Engineer: The target is a bacterial ParE-like toxin domain-containing protein: MTSDTTREFRRRLAALSPDVRAYARRAYARWMRDPWHPSLQFKTIHQTLPIYSVRIGLHWRAIGVKRDDMIVWFWIGSHKHYDQKVEQLRRTQ

The starting nanobody is: EVQLQESGGGLVQAGGSLRLSCAASGRTLSTFTVGWFRQAPGKEREFVAEIIYLVGYTYYADSVKGRFTISRDNAKNTVYLQMNSLKPEDTAVYYCAARYTSGTEYRYWGQGTQVTVSS

Predicted structure:
Amino acid sequence: MTSDTTREFRRRLAALSPDVRAYARRAYARWMRDPWHPSLQFKTIHQTLPIYSVRIGLHWRAIGVKRDDMIVWFWIGSHKHYDQKVEQLRRTQ
Amino acid sequence: EVQLQESGGGLVQAGGSLRLSCAASGRTLSTFTVGWFRQAPGKEREFVAEIIYLVGYTYYADSVKGRFTISRDNAKNTVYLQMNSLKPEDTAVYYCAARYTSGTEYRYWGQGTQVTVSS
Repeated sequence: MTSDTTREFRRRLAALSPDVRAYARRAYARWMRDPWHPSLQFKTIHQTLPIYSVRIGLHWRAIGVKRDDMIVWFWIGSHKHYDQKVEQLRRTQ
Repeated sequence: EVQLQESGGGLVQAGGSLRLSCAASGRTLSTFTVGWFRQAPGKEREFVAEIIYLVGYTYYADSVKGRFTISRDNAKNTVYLQMNSLKPEDTAVYYCAARYTSGTEYRYWGQGTQVTVSS
């Protein structure tokens, strides 16, 4: 399984603190070796769309959409904003 | 279930530009990847570009990279193909198509719009 990012994801990531960016790099490295590592909590978050989330450090998550055998990461944010984003995405049919 | 209608085709001189539109009805495009394909007379239909509608992630055939841009307008349930630096070899019928992002096969097709590039 490969990955890529959207411009929006890269913009969001660049706006985060150096510590959070380091957490993201570590989560990405772990995901590349074993996407299903328990600490990543890599899971679907939508009933019909292939949308996944992954844990980044203690307080952050990223969201991606699967296209064929690739995850396209399009969102990253704090856990509070993540809950709101997930609710928004689940209203998409 | 989803119906697609292309528009914006026509006659243009080489080096010119055209913008194609693909309006969808029946369903929102949120669950779809939308692509543009083209077919010249006597040739097989070829892939041009696609966009994951929900997130705006794009992918292009090598023959059009740098000249064509696919985009979408969420408010209008519409996908666009901006075609710049057009060449006579871009002459074809252009088709809009959609597939579920969870799937691999384009199931829904528009009727096509003719693009003719004269020298």

Where do they meet?

Analyst: The site spans the target's strand residues Asp4, Thr5, Ile51, Val65, Lys66, Arg67, Met70, Val72 and Phe74, and its loop residues Thr6, Leu49, Pro50, Asp68, Thr92 and Gln93. Numbering is sequential along each chain, with no antibody scheme. All structures and outcomes here are computed, and none is confirmed by experiment.

Engineer: Each round mutates the best design so far. What about lysine in place of Arg99 and serine in place of Thr101, in CDR3?

Analyst: Predicted binding is essentially unchanged, so neither is kept. Arg99 forms a salt bridge with target Asp68 but also lies near the like-charged Arg67. Lysine does neither, so the loss and the relief may cancel. Position 101 only grazes the target either way.

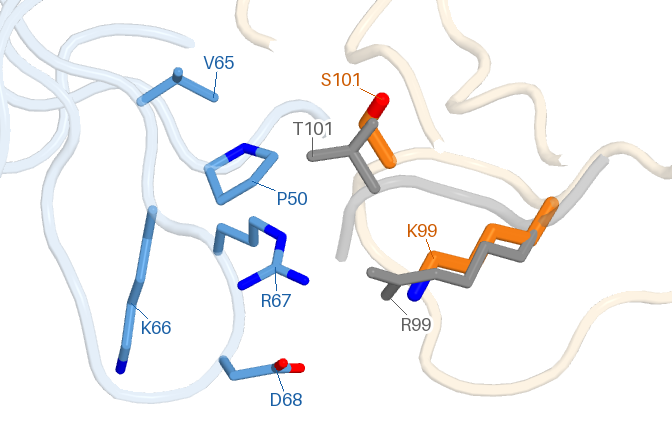
Lysine in place of Arg99 and serine in place of Thr101 near target Pro50, Arg67 and Asp68, with old side chains gray, new ones orange and target residues blue. In every panel, a dashed line is a polar contact in that particular model; the text counts only contacts that most of the models share.

Engineer: And methionine in place of Tyr57, in CDR2?

Analyst: The calculation strongly disfavors it, and tyrosine stays. Tyr57 hydrogen-bonds to target Asp4 and rests against Thr6, Met70 and Val72. Methionine has neither ring nor hydroxyl, which may be why no reliable binding mode emerges.

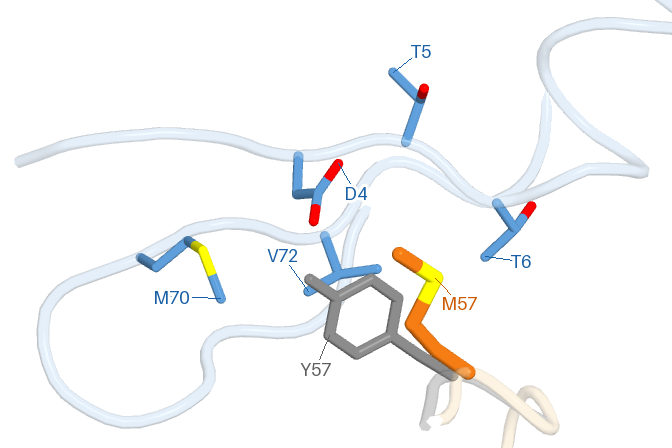
Methionine in place of Tyr57, with target Asp4, Thr6, Met70 and Val72.

Engineer: How does valine in place of Ser102, in CDR3, fare?

Analyst: Computed binding goes down, so it is dropped. Both side chains lie against target Pro50, leaving the result unexplained by contacts. Valine's branch may be awkward here.

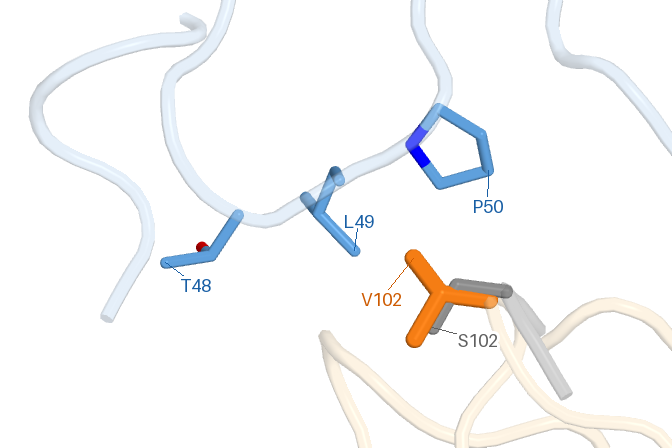
Valine in place of Ser102, with target Thr48, Leu49 and Pro50.

Engineer: What does arginine in place of Tyr59, in CDR2, do?

Analyst: It is predicted to stabilize the complex, and becomes part of the best design so far. Tyrosine only brushes target Arg67, and arginine puts a positive charge near it. That would normally repel, so the contacts don't account for the gain.

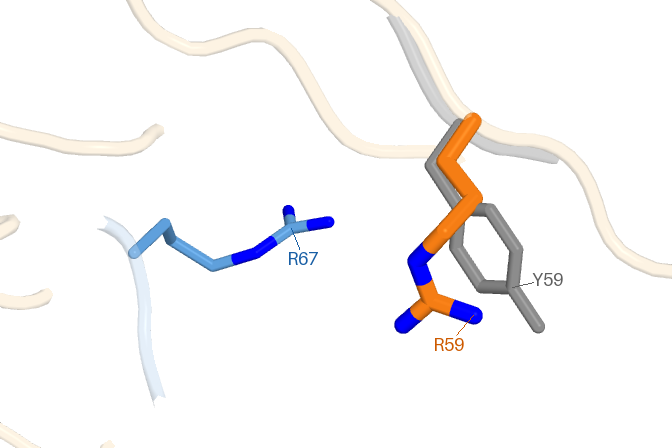
Arginine in place of Tyr59, with target Arg67.

Engineer: What about proline in place of Val55, also in CDR2?

Analyst: Predicted binding is much weaker, and valine remains. It nestles against target Thr6, Val65 and Phe74, and proline keeps the hydrophobic partners but loses Thr6. Proline also restricts the backbone and removes its amide hydrogen, which may strain the loop.

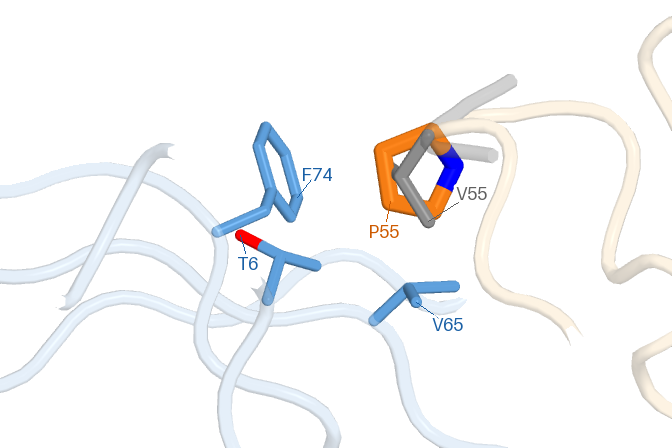
Proline in place of Val55, with target Thr6, Val65 and Phe74.

Engineer: Take leucine in place of Thr28, in CDR1, with isoleucine in place of Tyr57.

Analyst: Computed binding falls sharply, and both are discarded. Position 28 skims target Gln93 either way. Ile57 touches target Thr6, Val72 and Phe74 but loses Met70 and the Asp4 hydrogen bond. The nanobody's Glu50 and Arg99 also lose their salt bridges. Position 57 seems the likelier cause, though this round cannot separate the mutations.

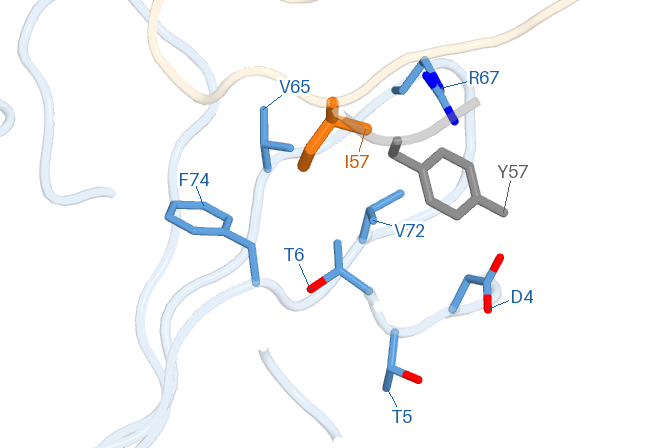
Isoleucine in place of Tyr57, with target Asp4, Thr6, Val72 and Phe74.

Engineer: How about alanine in place of Ser30, in CDR1, with asparagine in place of Thr101?

Analyst: The calculation disfavors the pair, so neither stays. Position 30 has only glancing contacts before and after. Thr101 now rests on target Arg67, whereas asparagine merely brushes Lys66, Arg67 and Asp68, and the nanobody's Ser102 leaves target Pro50. A looser CDR3 could be responsible, but alanine may contribute.

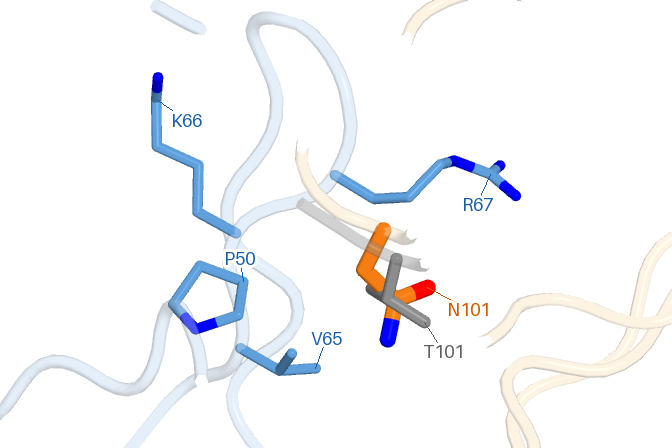
Asparagine in place of Thr101, with target Pro50, Val65, Lys66 and Arg67.

Engineer: And tryptophan in place of Ser102?

Analyst: It is predicted to destabilize the complex greatly, so serine stays. Tryptophan reaches target Leu49 as well as Pro50, but the nanobody shifts position. Taken with valine, this suggests there is little room here.

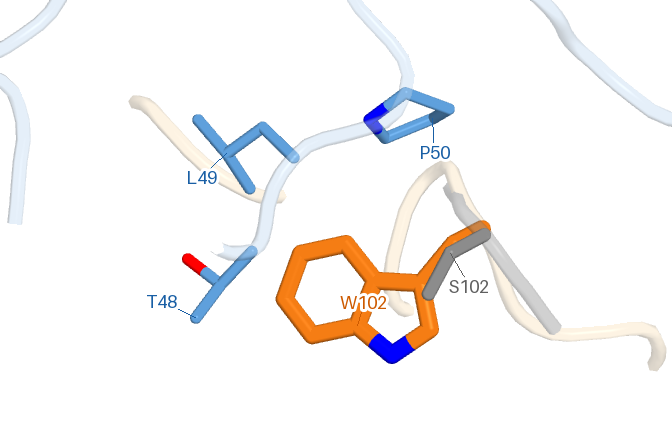
Tryptophan in place of Ser102, with target Thr48, Leu49 and Pro50.

Engineer: What does isoleucine in place of Tyr57 do alone?

Analyst: Predicted binding is far weaker, and it is rejected. The target's Asp4 and Met70 again lose their partner, and the nanobody's Val55 comes off target Val65. This mutation suffices for a large loss without Leu28, so hydrophobicity alone apparently cannot replace tyrosine.

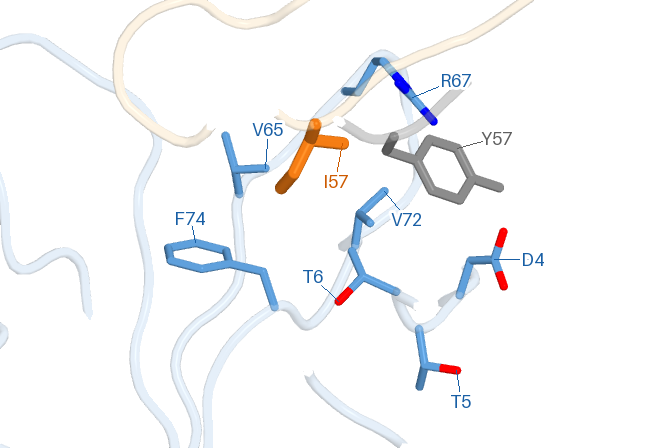
Isoleucine in place of Tyr57, with target Asp4, Val65, Val72 and Phe74.

Engineer: Consider aspartate in place of Gly56, in CDR2, with isoleucine in place of Thr101.

Analyst: Computed binding goes up, and both are carried forward. Gly56 has no lasting contact, while aspartate just reaches the oppositely charged target Arg7. Position 101 moves from target Arg67 to Pro50, a nonpolar ring suited to isoleucine, and the nanobody's Tyr57 gains target Thr5. Either mutation could supply the benefit.

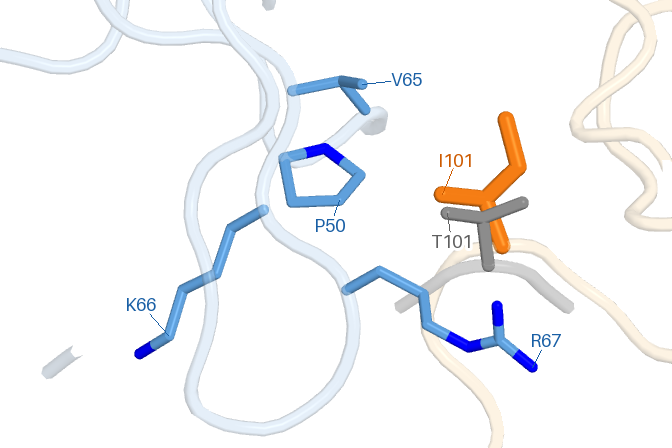
Isoleucine in place of Thr101, with target Pro50, Val65, Lys66 and Arg67.

Engineer: What happens with serine in place of Arg99?

Analyst: Predicted binding holds level, and arginine is retained. Serine gives up the salt bridge to target Asp68 but hydrogen-bonds to Arg67, as do the backbones of the nanobody's Tyr100 and Gly103. Its Glu50 loses the bridge to target Arg67. One polar network seems to substitute for another.

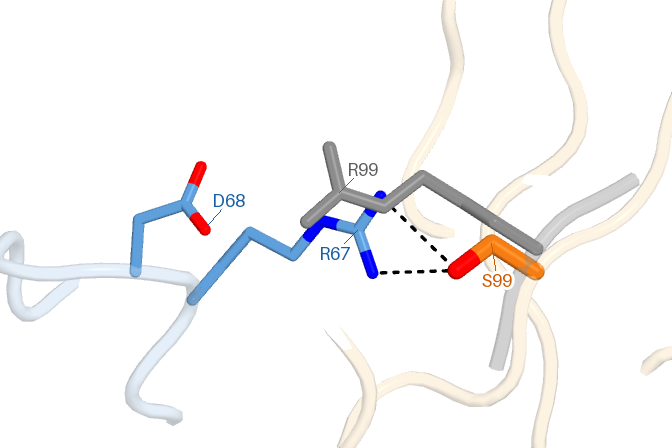
Serine in place of Arg99, with target Arg67 and Asp68.

Engineer: What about glutamate in place of Val55 with aspartate in place of Ser102?

Analyst: The pair is heavily disfavored by the calculation and dropped. The original residues lie against target Val65, Phe74 and Pro50, while the variant has no dependable placement. Burying charges on nonpolar surfaces is probably costly, though the share of each is unknown.

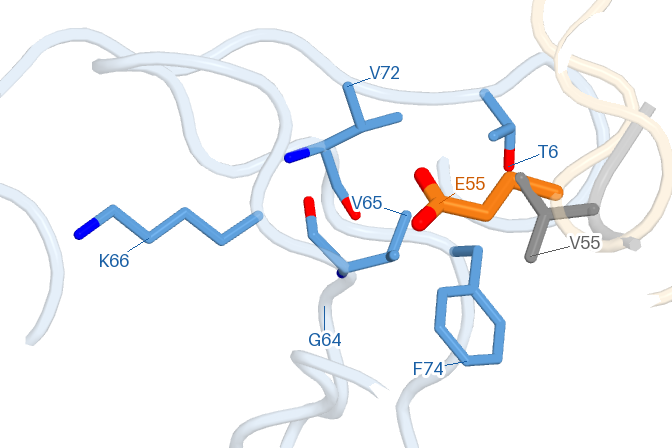
Glutamate in place of Val55, laid onto the earlier design's pose, with target Thr6, Val65 and Phe74.

Engineer: And tryptophan in place of Ser30 with isoleucine in place of Tyr57?

Analyst: Computed binding drops steeply, so neither is kept. Ser30 only skims target Thr92, whereas Tyr57 holds the patch around target Asp4, and the variant's position is too uncertain to read contacts. Isoleucine is already damaging alone, so this says little about tryptophan.

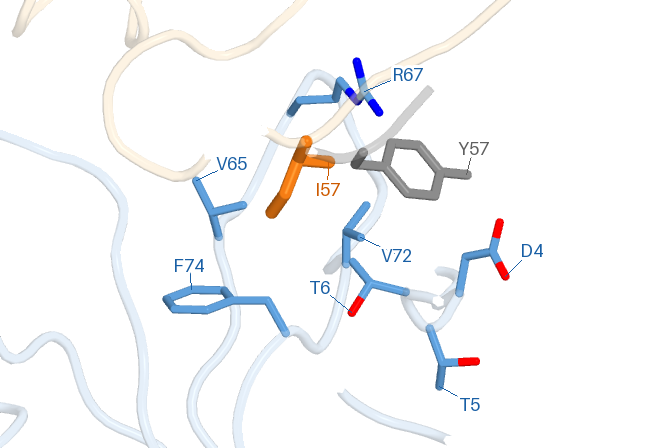
Isoleucine in place of Tyr57, with target Asp4, Thr5, Thr6 and Val72.

Engineer: How does isoleucine in place of Thr33, in CDR1, do?

Analyst: The calculation favors it, and it joins the best design so far. Threonine hardly reaches target Arg67, while isoleucine lies against it, and the nanobody's Ile101 gains target Val65. Arginine's stem is nonpolar, which plausibly suits a hydrophobic neighbor.

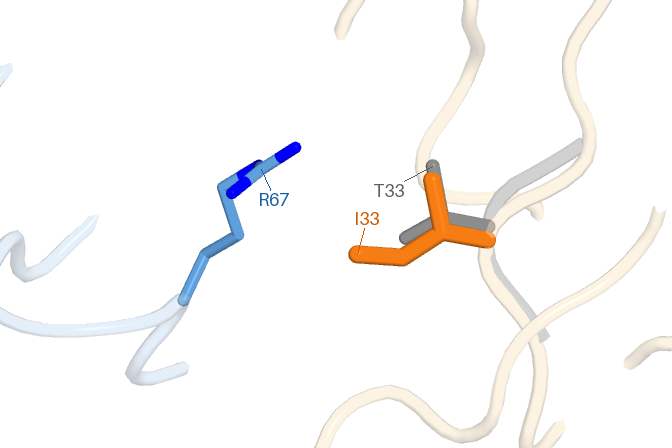
Isoleucine in place of Thr33, with target Arg67.

Engineer: What about leucine in place of Ile101?

Analyst: Computed binding barely moves, and isoleucine stays. Both cover target Pro50 and Val65, although with leucine the nanobody's Ser102 leaves Pro50. The patch seems to accept either shape.

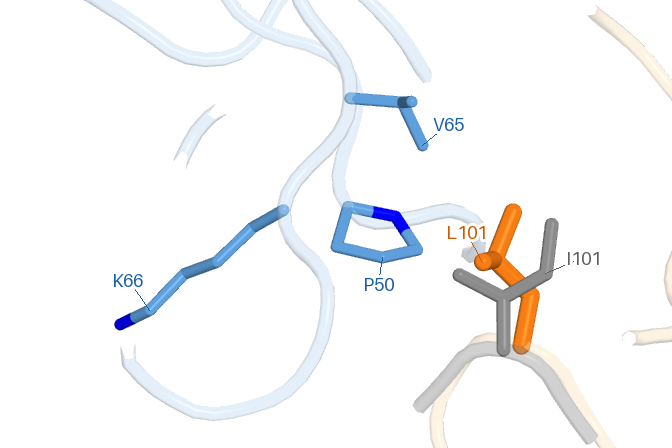
Leucine in place of Ile101, with target Pro50, Val65 and Lys66.

Engineer: And tryptophan in place of Tyr53, in CDR2?

Analyst: Predicted binding is about the same, so it is not adopted. Neither ring makes lasting contact with the target, which probably explains the indifference.

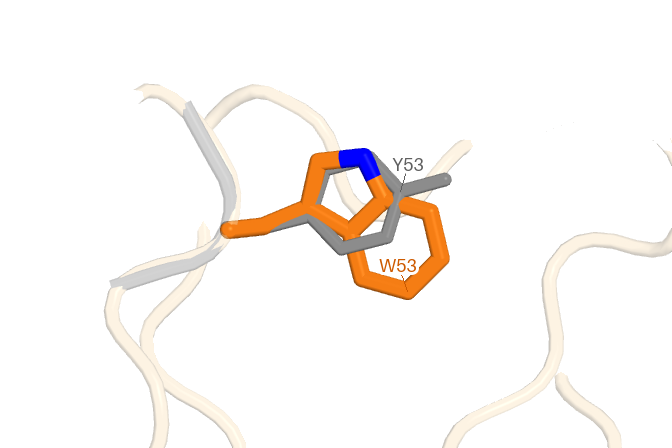
Tryptophan in place of Tyr53, with no target residue close enough to draw.

Engineer: Take alanine in place of Ser30 with methionine in place of Ile52, in CDR2.

Analyst: Together they are predicted to destabilize the complex, and are set aside. Position 30 still grazes target Thr92, and methionine keeps isoleucine's contacts with target Val65 and Arg67, but the nanobody's Ile101 loses Val65. Methionine may disturb that cluster, though Ala30 appears in both this and an earlier unfavorable pair and cannot be cleared.

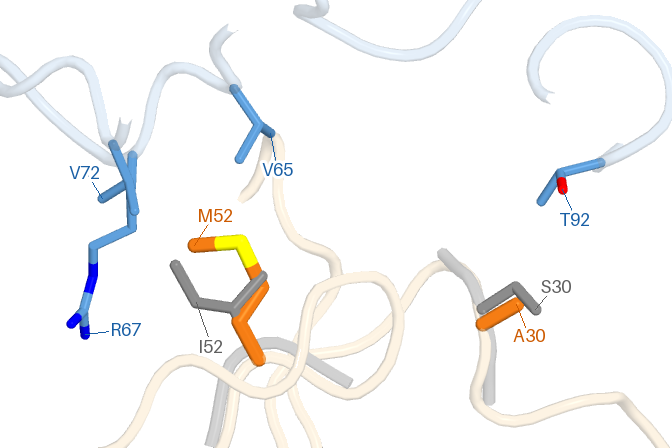
Methionine in place of Ile52 and alanine in place of Ser30, with target Val65, Arg67, Val72 and Thr92.

Engineer: What does aspartate in place of Ile33 do?

Analyst: Predicted binding is weaker, so isoleucine remains. Aspartate stays against target Arg67 and adds a salt bridge, but the nanobody's Glu50 loses its own bridge to that arginine. The acids may compete, so that one bridge simply replaces another while hydrophobic cover is lost.

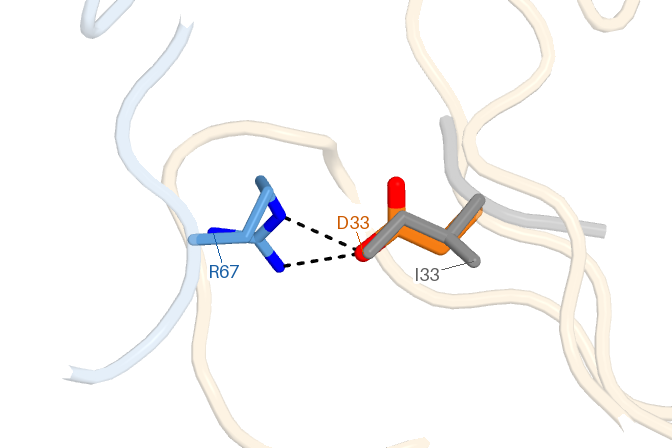
Aspartate in place of Ile33, with target Arg67.

Engineer: And asparagine in place of Glu50, in CDR2, with phenylalanine in place of Tyr57?

Analyst: Computed binding goes far down, and both are rejected. Asparagine gives up the salt bridge to target Arg67. Phenylalanine lacks the hydroxyl for target Asp4 and ends up at Pro50 as the nanobody reorients. The missing hydroxyl may matter, but neither mutation is tested alone.

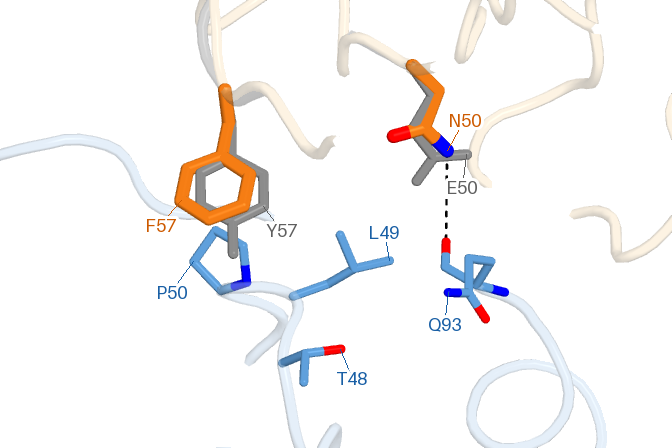
Phenylalanine in place of Tyr57 and asparagine in place of Glu50, with the old binder laid onto the new pose near target Leu49, Pro50 and Gln93.

Engineer: Which design comes out best overall?

Analyst: The one carrying Ile33, Asp56, Arg59 and Ile101. Its predicted binding is far stronger than the start's, and its interface is modelled with confidence: EVQLQESGGGLVQAGGSLRLSCAASGRTLSTFIVGWFRQAPGKEREFVAEIIYLVDYTRYADSVKGRFTISRDNAKNTVYLQMNSLKPEDTAVYYCAARYISGTEYRYWGQGTQVTVSS

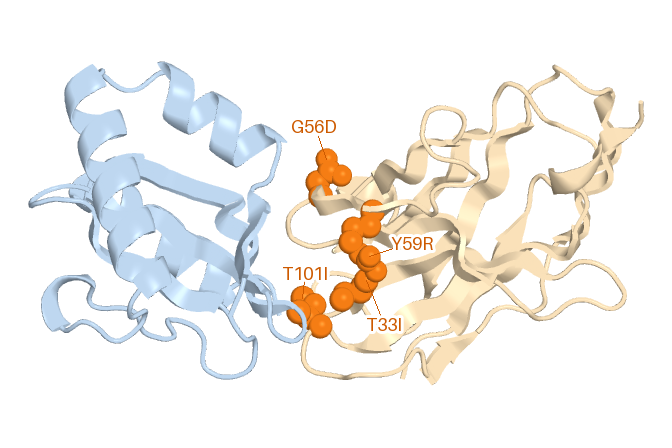
The whole final complex, with the target pale blue, the nanobody pale orange and side chains that differ from the start as orange spheres.

Engineer: So what does this target want from a binder?

Analyst: The predictions favor tyrosine at nanobody position 57, hydrogen-bonded to target Asp4 and lying over Thr5, Thr6, Met70 and Val72. Around it they favor aliphatic side chains: Val55 on target Val65 and Phe74, Ile52 and Ile33 against target Arg67, and isoleucine or leucine at 101 on target Pro50 and Val65. Position 102 does best with a small serine.

Glu50 pairs with target Arg67 in the best design, though that polar network can rearrange, and positions 99 and 53 tolerate the changes tried. Arg59 is favored for unclear reasons, and Asp56 only in company with Ile101. The predictions argue against replacing Tyr57, proline at 55, bulk at 102, an acid at 33 and paired acids at 55 and 102.